Interviewer: How does a nanobody grip a surface where acidic side chains sit among aromatic and aliphatic ones? That is the problem at this site on a bacterial HIT family protein.

The target sequence: MDCIFCNIIKGDSAAEILYRDDKVISFLDIRPVNLGHTLVVPIEHHSNFEEMPDDLLAYMFPVLRDISVAVKKGTGAEGFNVICNNGKTAGQTVFHCHYHIIPRFDSDLIRYKIDFKSYSREELNHYGNLIRNSLRNNNG

The starting nanobody: QLQLVESGGGLVQAGGSMRLSCAASGSIEPYNMGWHRQAPGKQRELVAAILLSRIIYDDSVKGRFTISRDNTKNTVYLQMNSLKVEDTAVYYCARVNYRGGTADYWGQGTQVTVSS

Backbone model:
């Protein structure tokens, strides 16, 4: 078993555990973007968000919200990000689904290089249709 | 191995008060904790749970019962006021899921008897 999160869940690897129940565990990220950077992780191993069962998703999101509020309050953060990276291209490095909670401060050094795109009217409608067609044809 | 030991039960007259305690053998800080009860001939039911930022009470005890915890003592409390004969049950301390209804560790239970 090469999953570091599964090892933490089993107690085979150390972590600063903040919360645990039979479905969800939460612990600090050891390579934090800002101090207090927290992970929220299903006990069951699912590779990414799209693999997550409906009932587990419904269970996890209130827990994620409550832990996010605790992270913000406890660190004195002015805001926070909730991020789930799916796929290597999106920055996923551990293929056990997890949500990052990153406390944010006006003074933090996190910087994004974003080249915002714009649509023509035709492009807007086209991308809308592509996604709607995929939703109508999604059988699983 | 988490062990949970309840205390504080006994006989009380209706309208009275009673405080239950649950001592845990280890840290309870990362866990959700709760109280369930089982009246004679009935199924075990949730009474109160103390979760992350939320506390849940069964409708039948709201305003009368208060759950609390002391993580430094690894102890959970249930303050029961304005007791009714219908509150007669064995009360169980539990480590519960986020919704309070399912538990993976139970205490042995403590009898609460409310006399009229």
């Amino acid at each position: 078993m090469d999953c570091i999160f599964c090892n933490i869940i089993k107690g085979d690897s150390a972590a600063e555990i903040l919360y645990r129940d039979d479905k969800v565990i939460s612990f600090l990220d050891i390579r934090p973007v800002n101090l207090g950077h927290t992970l929220v992780v299903p006990i069951e191993h699912h590779s990414n968000f799209e693999e997550m069962p409906d009932d587990l998703l419904a269970y996890m999101f209130p827990v994620l919200r409550d832990i996010s509020v605790a992270v913000k309050k406890g660190t004195g953060a002015e805001g926070f990000n909730v991020i789930c990276n799916n796929g290597k291209t999106a920055g996923q490095t551990v293929f056990h689904c997890h949500y990052h909670i990153i406390p944010r401060f006006d003074s933090d050094l996190i910087r994004y290089k974003i080249d915002f795109k714009s649509y023509s009217r035709e492009e807007l409608n086209h991308y809308g249709n592509l996604i709607r067609n995929s939703l109508r044809n999604n059988n699983g | 191995q988490l062990q949970l030991v309840e205390s504080g039960g006994g006989l009380v007259q209706a309208g009275g008060s009673m405080r239950l305690s649950c001592a845990a053998s280890g840290s309870i800080e990362p866990y959700n904790m709760g109280w369930h009860r089982q009246a004679p001939g009935k199924q075990r039911e949730l009474v109160a749970a103390i979760l992350l930022s939320r506390i849940i009470y069964d409708d039948s005890v709201k305003g009368r019962f208060t759950i609390s915890r002391d993580n430094t003592k690894n102890t959970v409390y249930l303050q029961m006021n304005s007791l009714k004969v219908e509150d007669t049950a064995v009360y169980y301390c539990a480590r519960v899921n986020y919704r309070g209804g399912t538990a993976d560790y139970w205490g042995q239970g403590t009898q609460v008897t409310v006399s009229s």

Designer: The site joins a strand carrying Tyr19 and Arg20, a loop with Asp21 and Asp22, and a helix bearing Tyr59, Pro62, Val63 and Asp66. Numbering is sequential along each chain, not by an antibody scheme. All structures and outcomes here are predictions, untested by experiment. Each design is compared with the baseline, the best so far.

Interviewer: What do the nanobody mutations p.Ser53Asn, p.Arg99Gly and p.Gly101Asn do?

Designer: Together they are predicted to strengthen binding, and all enter the baseline. In CDR2, Asn53 hydrogen-bonds to target Asp66, which serine only grazed. In CDR3, position 99 loses its faint contacts and 101 still has no stable ones. Binder Arg54 loses both its salt bridge to target Asp66 and its proximity to the target's positive Arg65. No single mutation can take the credit.

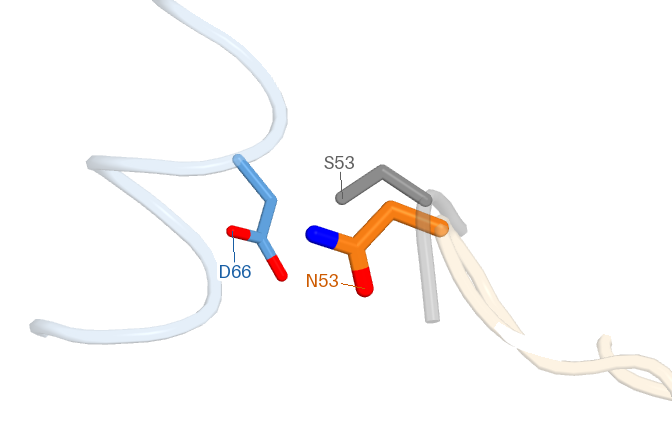
The p.Ser53Asn mutation beside target Asp66, with the old side chain gray, the new one orange and the target blue. Dashes in these pictures mark polar contacts in a single prediction; the discussion ignores those that don't recur across predictions.

Interviewer: What about p.Asn53Gly?

Designer: It ranks worse, so Asn53 stays. The hydrogen bond to target Asp66 disappears, and glycine may also loosen the loop.

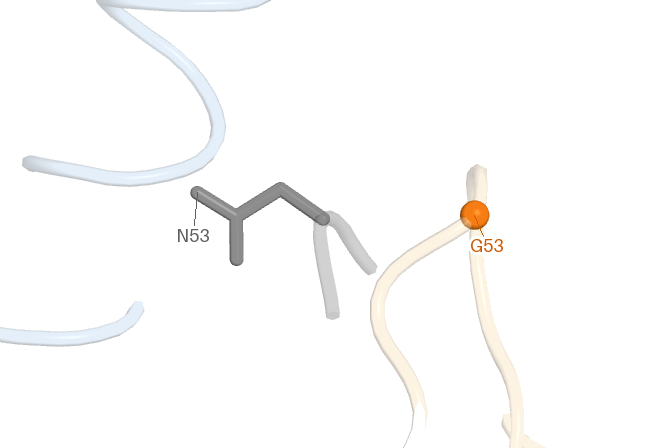
The p.Asn53Gly site, with the old binder laid onto the new pose.

Interviewer: And p.Leu51Val, also in CDR2?

Designer: Predicted binding is improved, and Val51 is kept. Neither residue contacts the target steadily, so the effect is probably indirect. Binder Arg54 regains its salt bridge to target Asp66, and binder Asn32 settles against target Tyr19, although the binder's Asn53 loses its hydrogen bond.

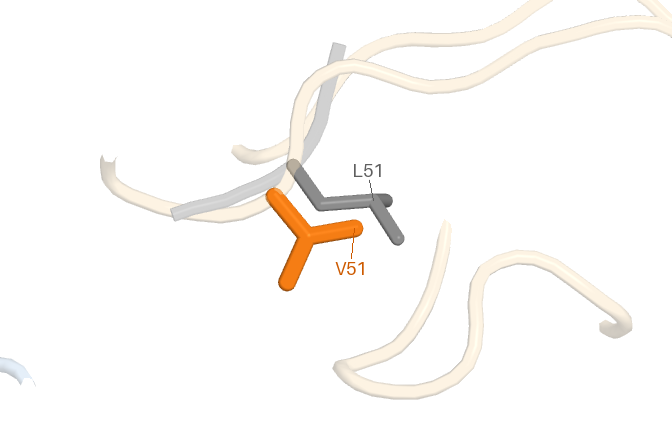
A close-up of p.Leu51Val.

Interviewer: How do p.Tyr31Trp, p.Asn32Lys and p.Tyr98Val fare?

Designer: They rank far worse, with no reliable placement on the target. In the baseline's CDR1, Tyr31 lies against target Arg20 and Asn32 hydrogen-bonds to target Tyr19, while Tyr98 in CDR3 covers the helix. Disturbing any of these could be responsible.

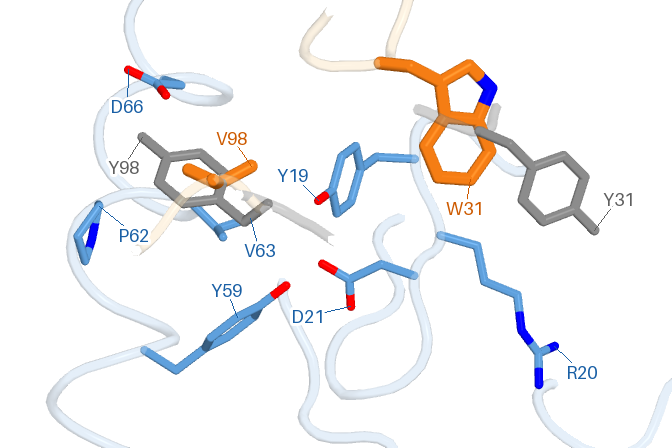
The p.Tyr98Val and p.Tyr31Trp mutations, with target Tyr19, Arg20, Tyr59 and Asp66.

Interviewer: What happens with p.Tyr98Met alone?

Designer: Predicted binding is sharply reduced. Methionine keeps the backbone hydrogen bond to target Tyr59 and still touches that residue and Val63, but loses target Pro62 and Asp66. Tyrosine probably fits because its ring covers the nonpolar patch while its hydroxyl can reach the carboxylate.

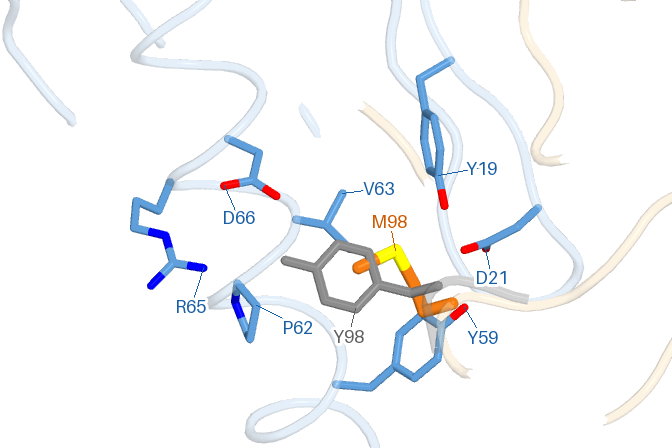
The p.Tyr98Met mutation among target Tyr59, Pro62, Val63 and Asp66.

Interviewer: And p.Leu52Val, p.Arg54Asn and p.Asn97Val together?

Designer: That design ranks far worse, and its bound arrangement is uncertain. Baseline Leu52 nestles against target Tyr19, Val63 and Asp66, binder Arg54 pairs with that aspartate, and binder Asn97 only brushes the target. Shortening the leucine or removing the charge might explain the loss.

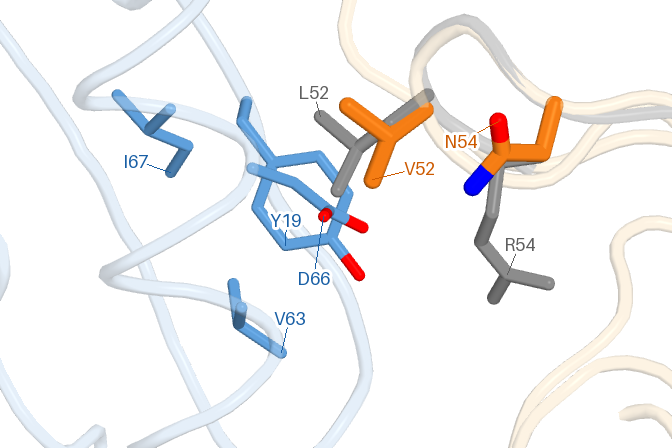
The p.Leu52Val and p.Arg54Asn mutations laid onto the earlier pose, with target Tyr19, Val63, Asp66 and Ile67.

Interviewer: What does p.Asn101Asp do?

Designer: Predicted binding is essentially unchanged, and the baseline stands. Neither the amide nor the acid makes lasting contact with the target.

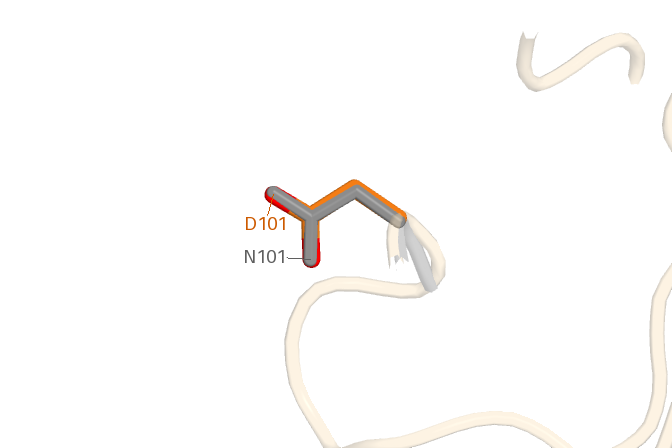
A close-up of p.Asn101Asp.

Interviewer: And p.Tyr31Phe?

Designer: It ranks about the same, so Tyr31 stays. Either ring rests against target Arg20, which suggests that the hydroxyl adds little.

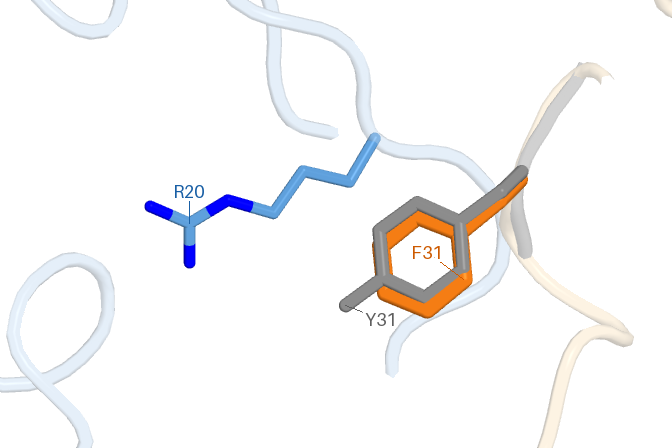
The p.Tyr31Phe mutation beside target Arg20.

Interviewer: What about p.Asn32Tyr, p.Leu52Ile and p.Tyr98Leu?

Designer: The combination is predicted to bind far worse, with no trustworthy pose. It alters two binder residues that meet target Tyr19 and removes the tyrosine that bonds to target Asp66. Their effects cannot be separated here.

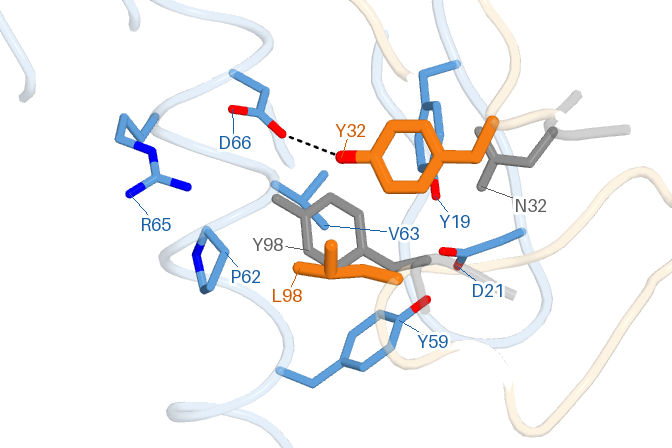
The p.Tyr98Leu and p.Asn32Tyr mutations, with target Tyr19, Asp21, Tyr59 and Asp66.

Interviewer: How does p.Asn32Pro fare?

Designer: It ranks better and becomes the baseline. Proline gives up the hydrogen bond to target Tyr19 but sits against both that ring and target Asp21, while binder Pro30 gains contact with target Ile17. Proline's restricted backbone may hold CDR1 in a shape that suits the strand.

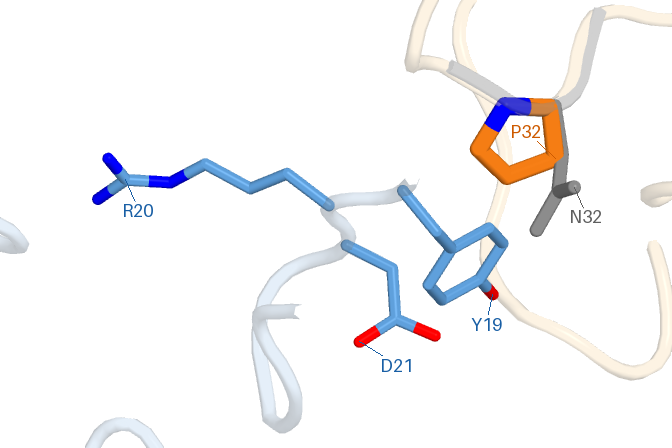
The p.Asn32Pro mutation with target Tyr19, Arg20 and Asp21.

Interviewer: And p.Pro30Ile, p.Leu52Phe and p.Val96Leu?

Designer: They are predicted to weaken binding greatly. Ile30 keeps the backbone hydrogen bond to target Arg20 but trades target Tyr19 for Leu18. Phe52 meets the same partners as leucine, Leu96 stays marginal, and binder Asn97 even gains hydrogen bonds to target Asp22. The contacts hardly explain so large a drop, though lost rigidity or crowding could contribute.

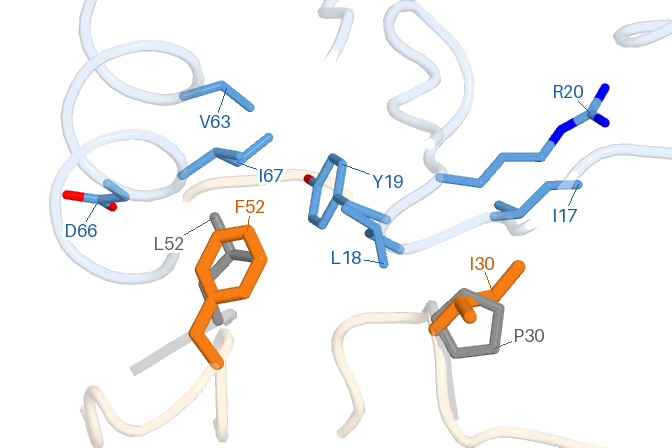
The p.Pro30Ile and p.Leu52Phe mutations, with target Ile17, Leu18, Tyr19 and Asp66.

Interviewer: What comes of p.Pro32Gly, p.Leu52Val and p.Asn53Glu?

Designer: Predicted binding is reduced. Glu53 reaches target Ala70 and forms a salt bridge with target Lys73, and Val52 retains leucine's partners. However, Gly32 only skims target Tyr19, and binder Arg54 loses its salt bridge. Those losses may outweigh the new charge pair.

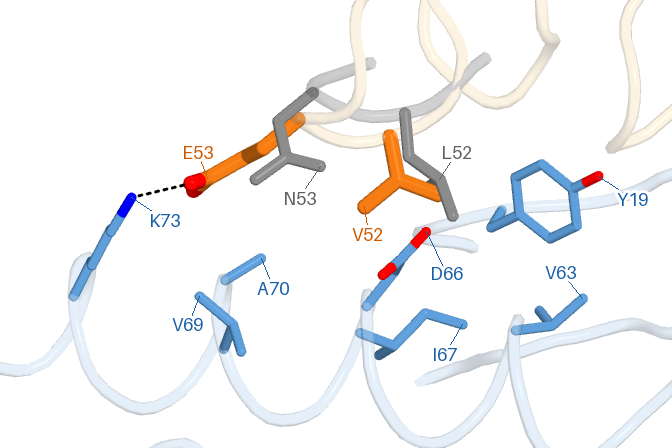
The p.Leu52Val and p.Asn53Glu mutations, with target Tyr19, Asp66, Ala70 and Lys73.

Interviewer: What about p.Tyr98Ile?

Designer: It ranks far worse. Isoleucine still touches target Tyr59 but leaves Pro62, Val63 and Asp66 for the target's Asp21, Asp22 and Lys23. Binder Pro30 also loses its packing against the strand, suggesting that the interface shifts.

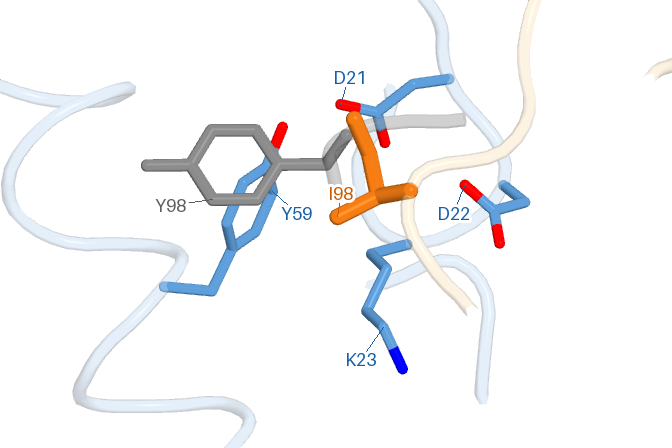
The p.Tyr98Ile mutation with target Asp21, Asp22, Lys23 and Tyr59, the old binder laid onto the new pose.

Interviewer: And p.Tyr98Leu by itself?

Designer: It is predicted to bind far worse, and no dependable pose emerges. Taken with methionine and isoleucine, this implies that hydrophobicity alone cannot replace tyrosine's ring and hydroxyl against the target helix.

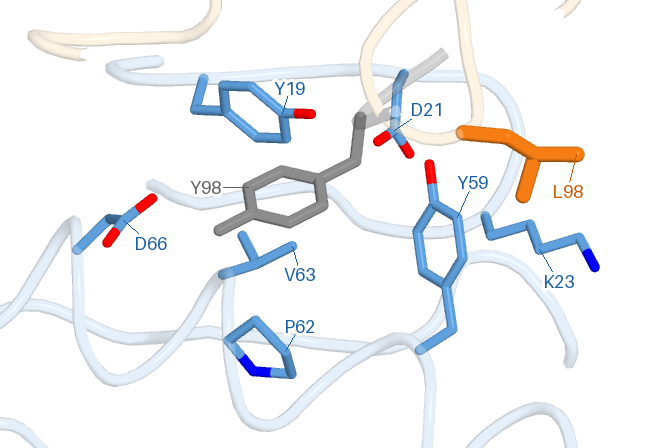
The p.Tyr98Leu variant laid onto the earlier pose, with target Tyr59, Pro62, Val63 and Asp66.

Interviewer: What does p.Asp104Ser do in CDR3?

Designer: It is predicted to strengthen binding and joins the baseline. Aspartate had no stable contact, whereas serine lightly touches target Asp22. Binder Asn97 now leans on target Asp21 and hydrogen-bonds to both the backbone and side chain of Asp22. Removing a negative charge plausibly lets CDR3 approach this acidic loop.

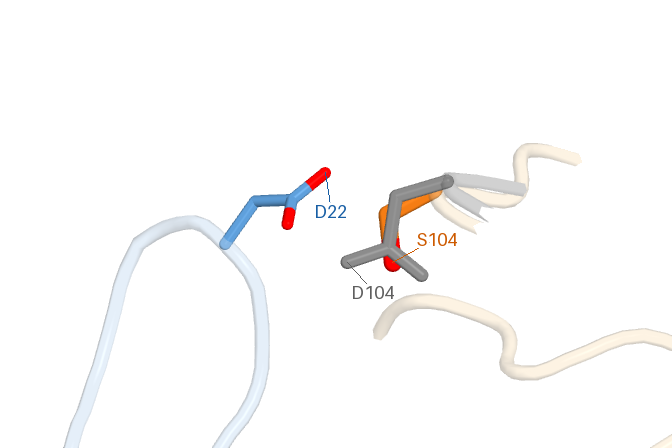
The p.Asp104Ser mutation near target Asp22.

Interviewer: How about p.Val51Ile?

Designer: The ranking hardly moves, so Val51 remains. Both side chains just graze target Tyr19, and the extra carbon adds no contact.

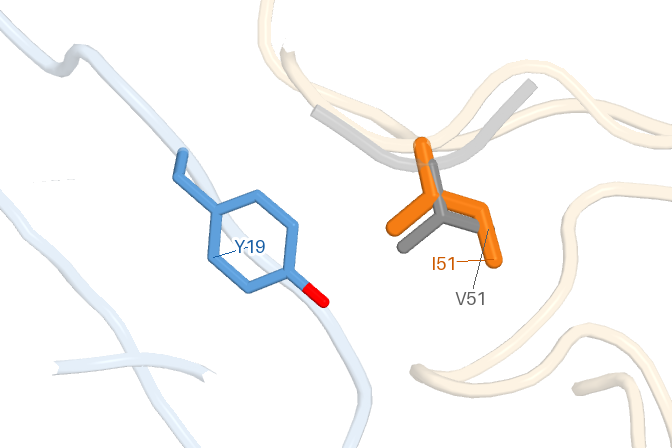
The p.Val51Ile mutation near target Tyr19.

Interviewer: And p.Arg95Tyr?

Designer: Predicted binding is about the same, and Arg95 is retained. Neither residue engages the target steadily from this CDR3 position, which may explain the tolerance.

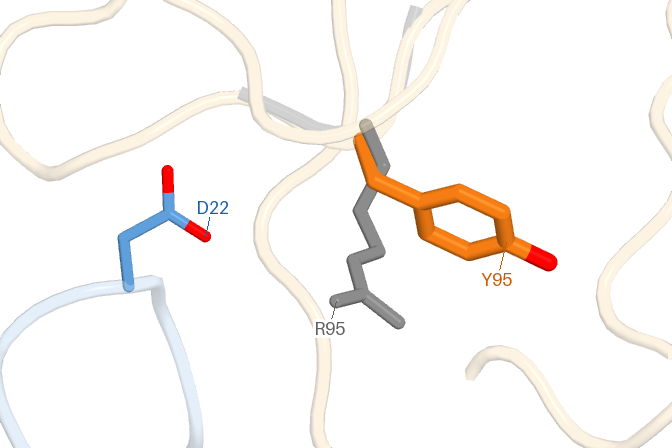
The p.Arg95Tyr mutation with target Asp22.

Interviewer: What happens with p.Tyr31Asn?

Designer: It is predicted to weaken binding substantially. The ring's packing against target Arg20 gives way to a hydrogen bond with that residue's backbone, and binder Arg54 and Asn97 lose some packing too. Since phenylalanine is tolerated, the aromatic surface appears to be what matters.

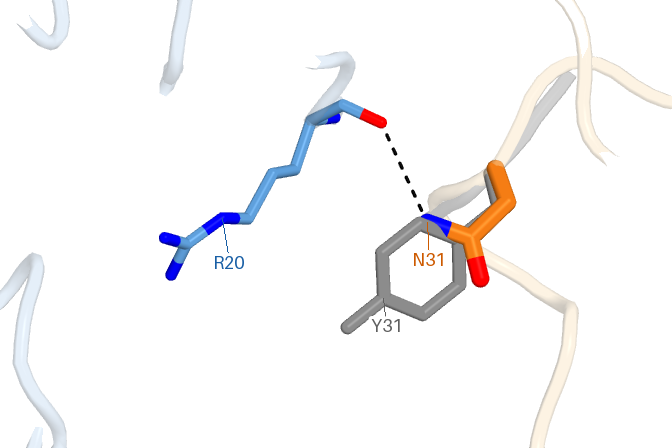
The p.Tyr31Asn mutation beside target Arg20.

Interviewer: Which design is best overall?

Designer: The one carrying p.Asn32Pro, p.Leu51Val, p.Ser53Asn, p.Arg99Gly, p.Gly101Asn and p.Asp104Ser. It ranks far better than the start, and its interface is predicted with confidence.

Its sequence: QLQLVESGGGLVQAGGSMRLSCAASGSIEPYPMGWHRQAPGKQRELVAAIVLNRIIYDDSVKGRFTISRDNTKNTVYLQMNSLKVEDTAVYYCARVNYGGNTASYWGQGTQVTVSS

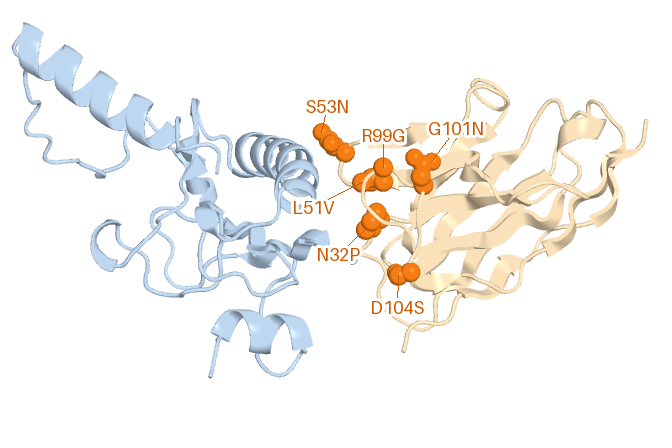
The whole final complex, with the target pale blue, the binder pale orange and side chains that differ from the start as orange spheres.

Interviewer: So what does this target want from a binder?

Designer: On the target helix, the predictions favor binder Tyr98, spanning target Tyr59, Pro62 and Val63 and hydrogen-bonding to Asp66. Binder Leu52 bridges target Tyr19 and the helix, and binder Arg54 offers Asp66 a positive charge, though neither is mutated alone.

Along the target strand, they favor an aromatic ring at binder position 31 against target Arg20, flanked by Pro30 and Pro32, which both meet target Tyr19. At the acidic loop, they favor binder Asn97 as a hydrogen-bond partner, with neutral serine rather than aspartate at 104. Valine or isoleucine suits binder position 51, while 95 and 101 tolerate the swaps tried.

They argue against aliphatic replacements for binder Tyr98, a small polar residue at 31, glycine at 53, and a negative charge facing the acidic loop.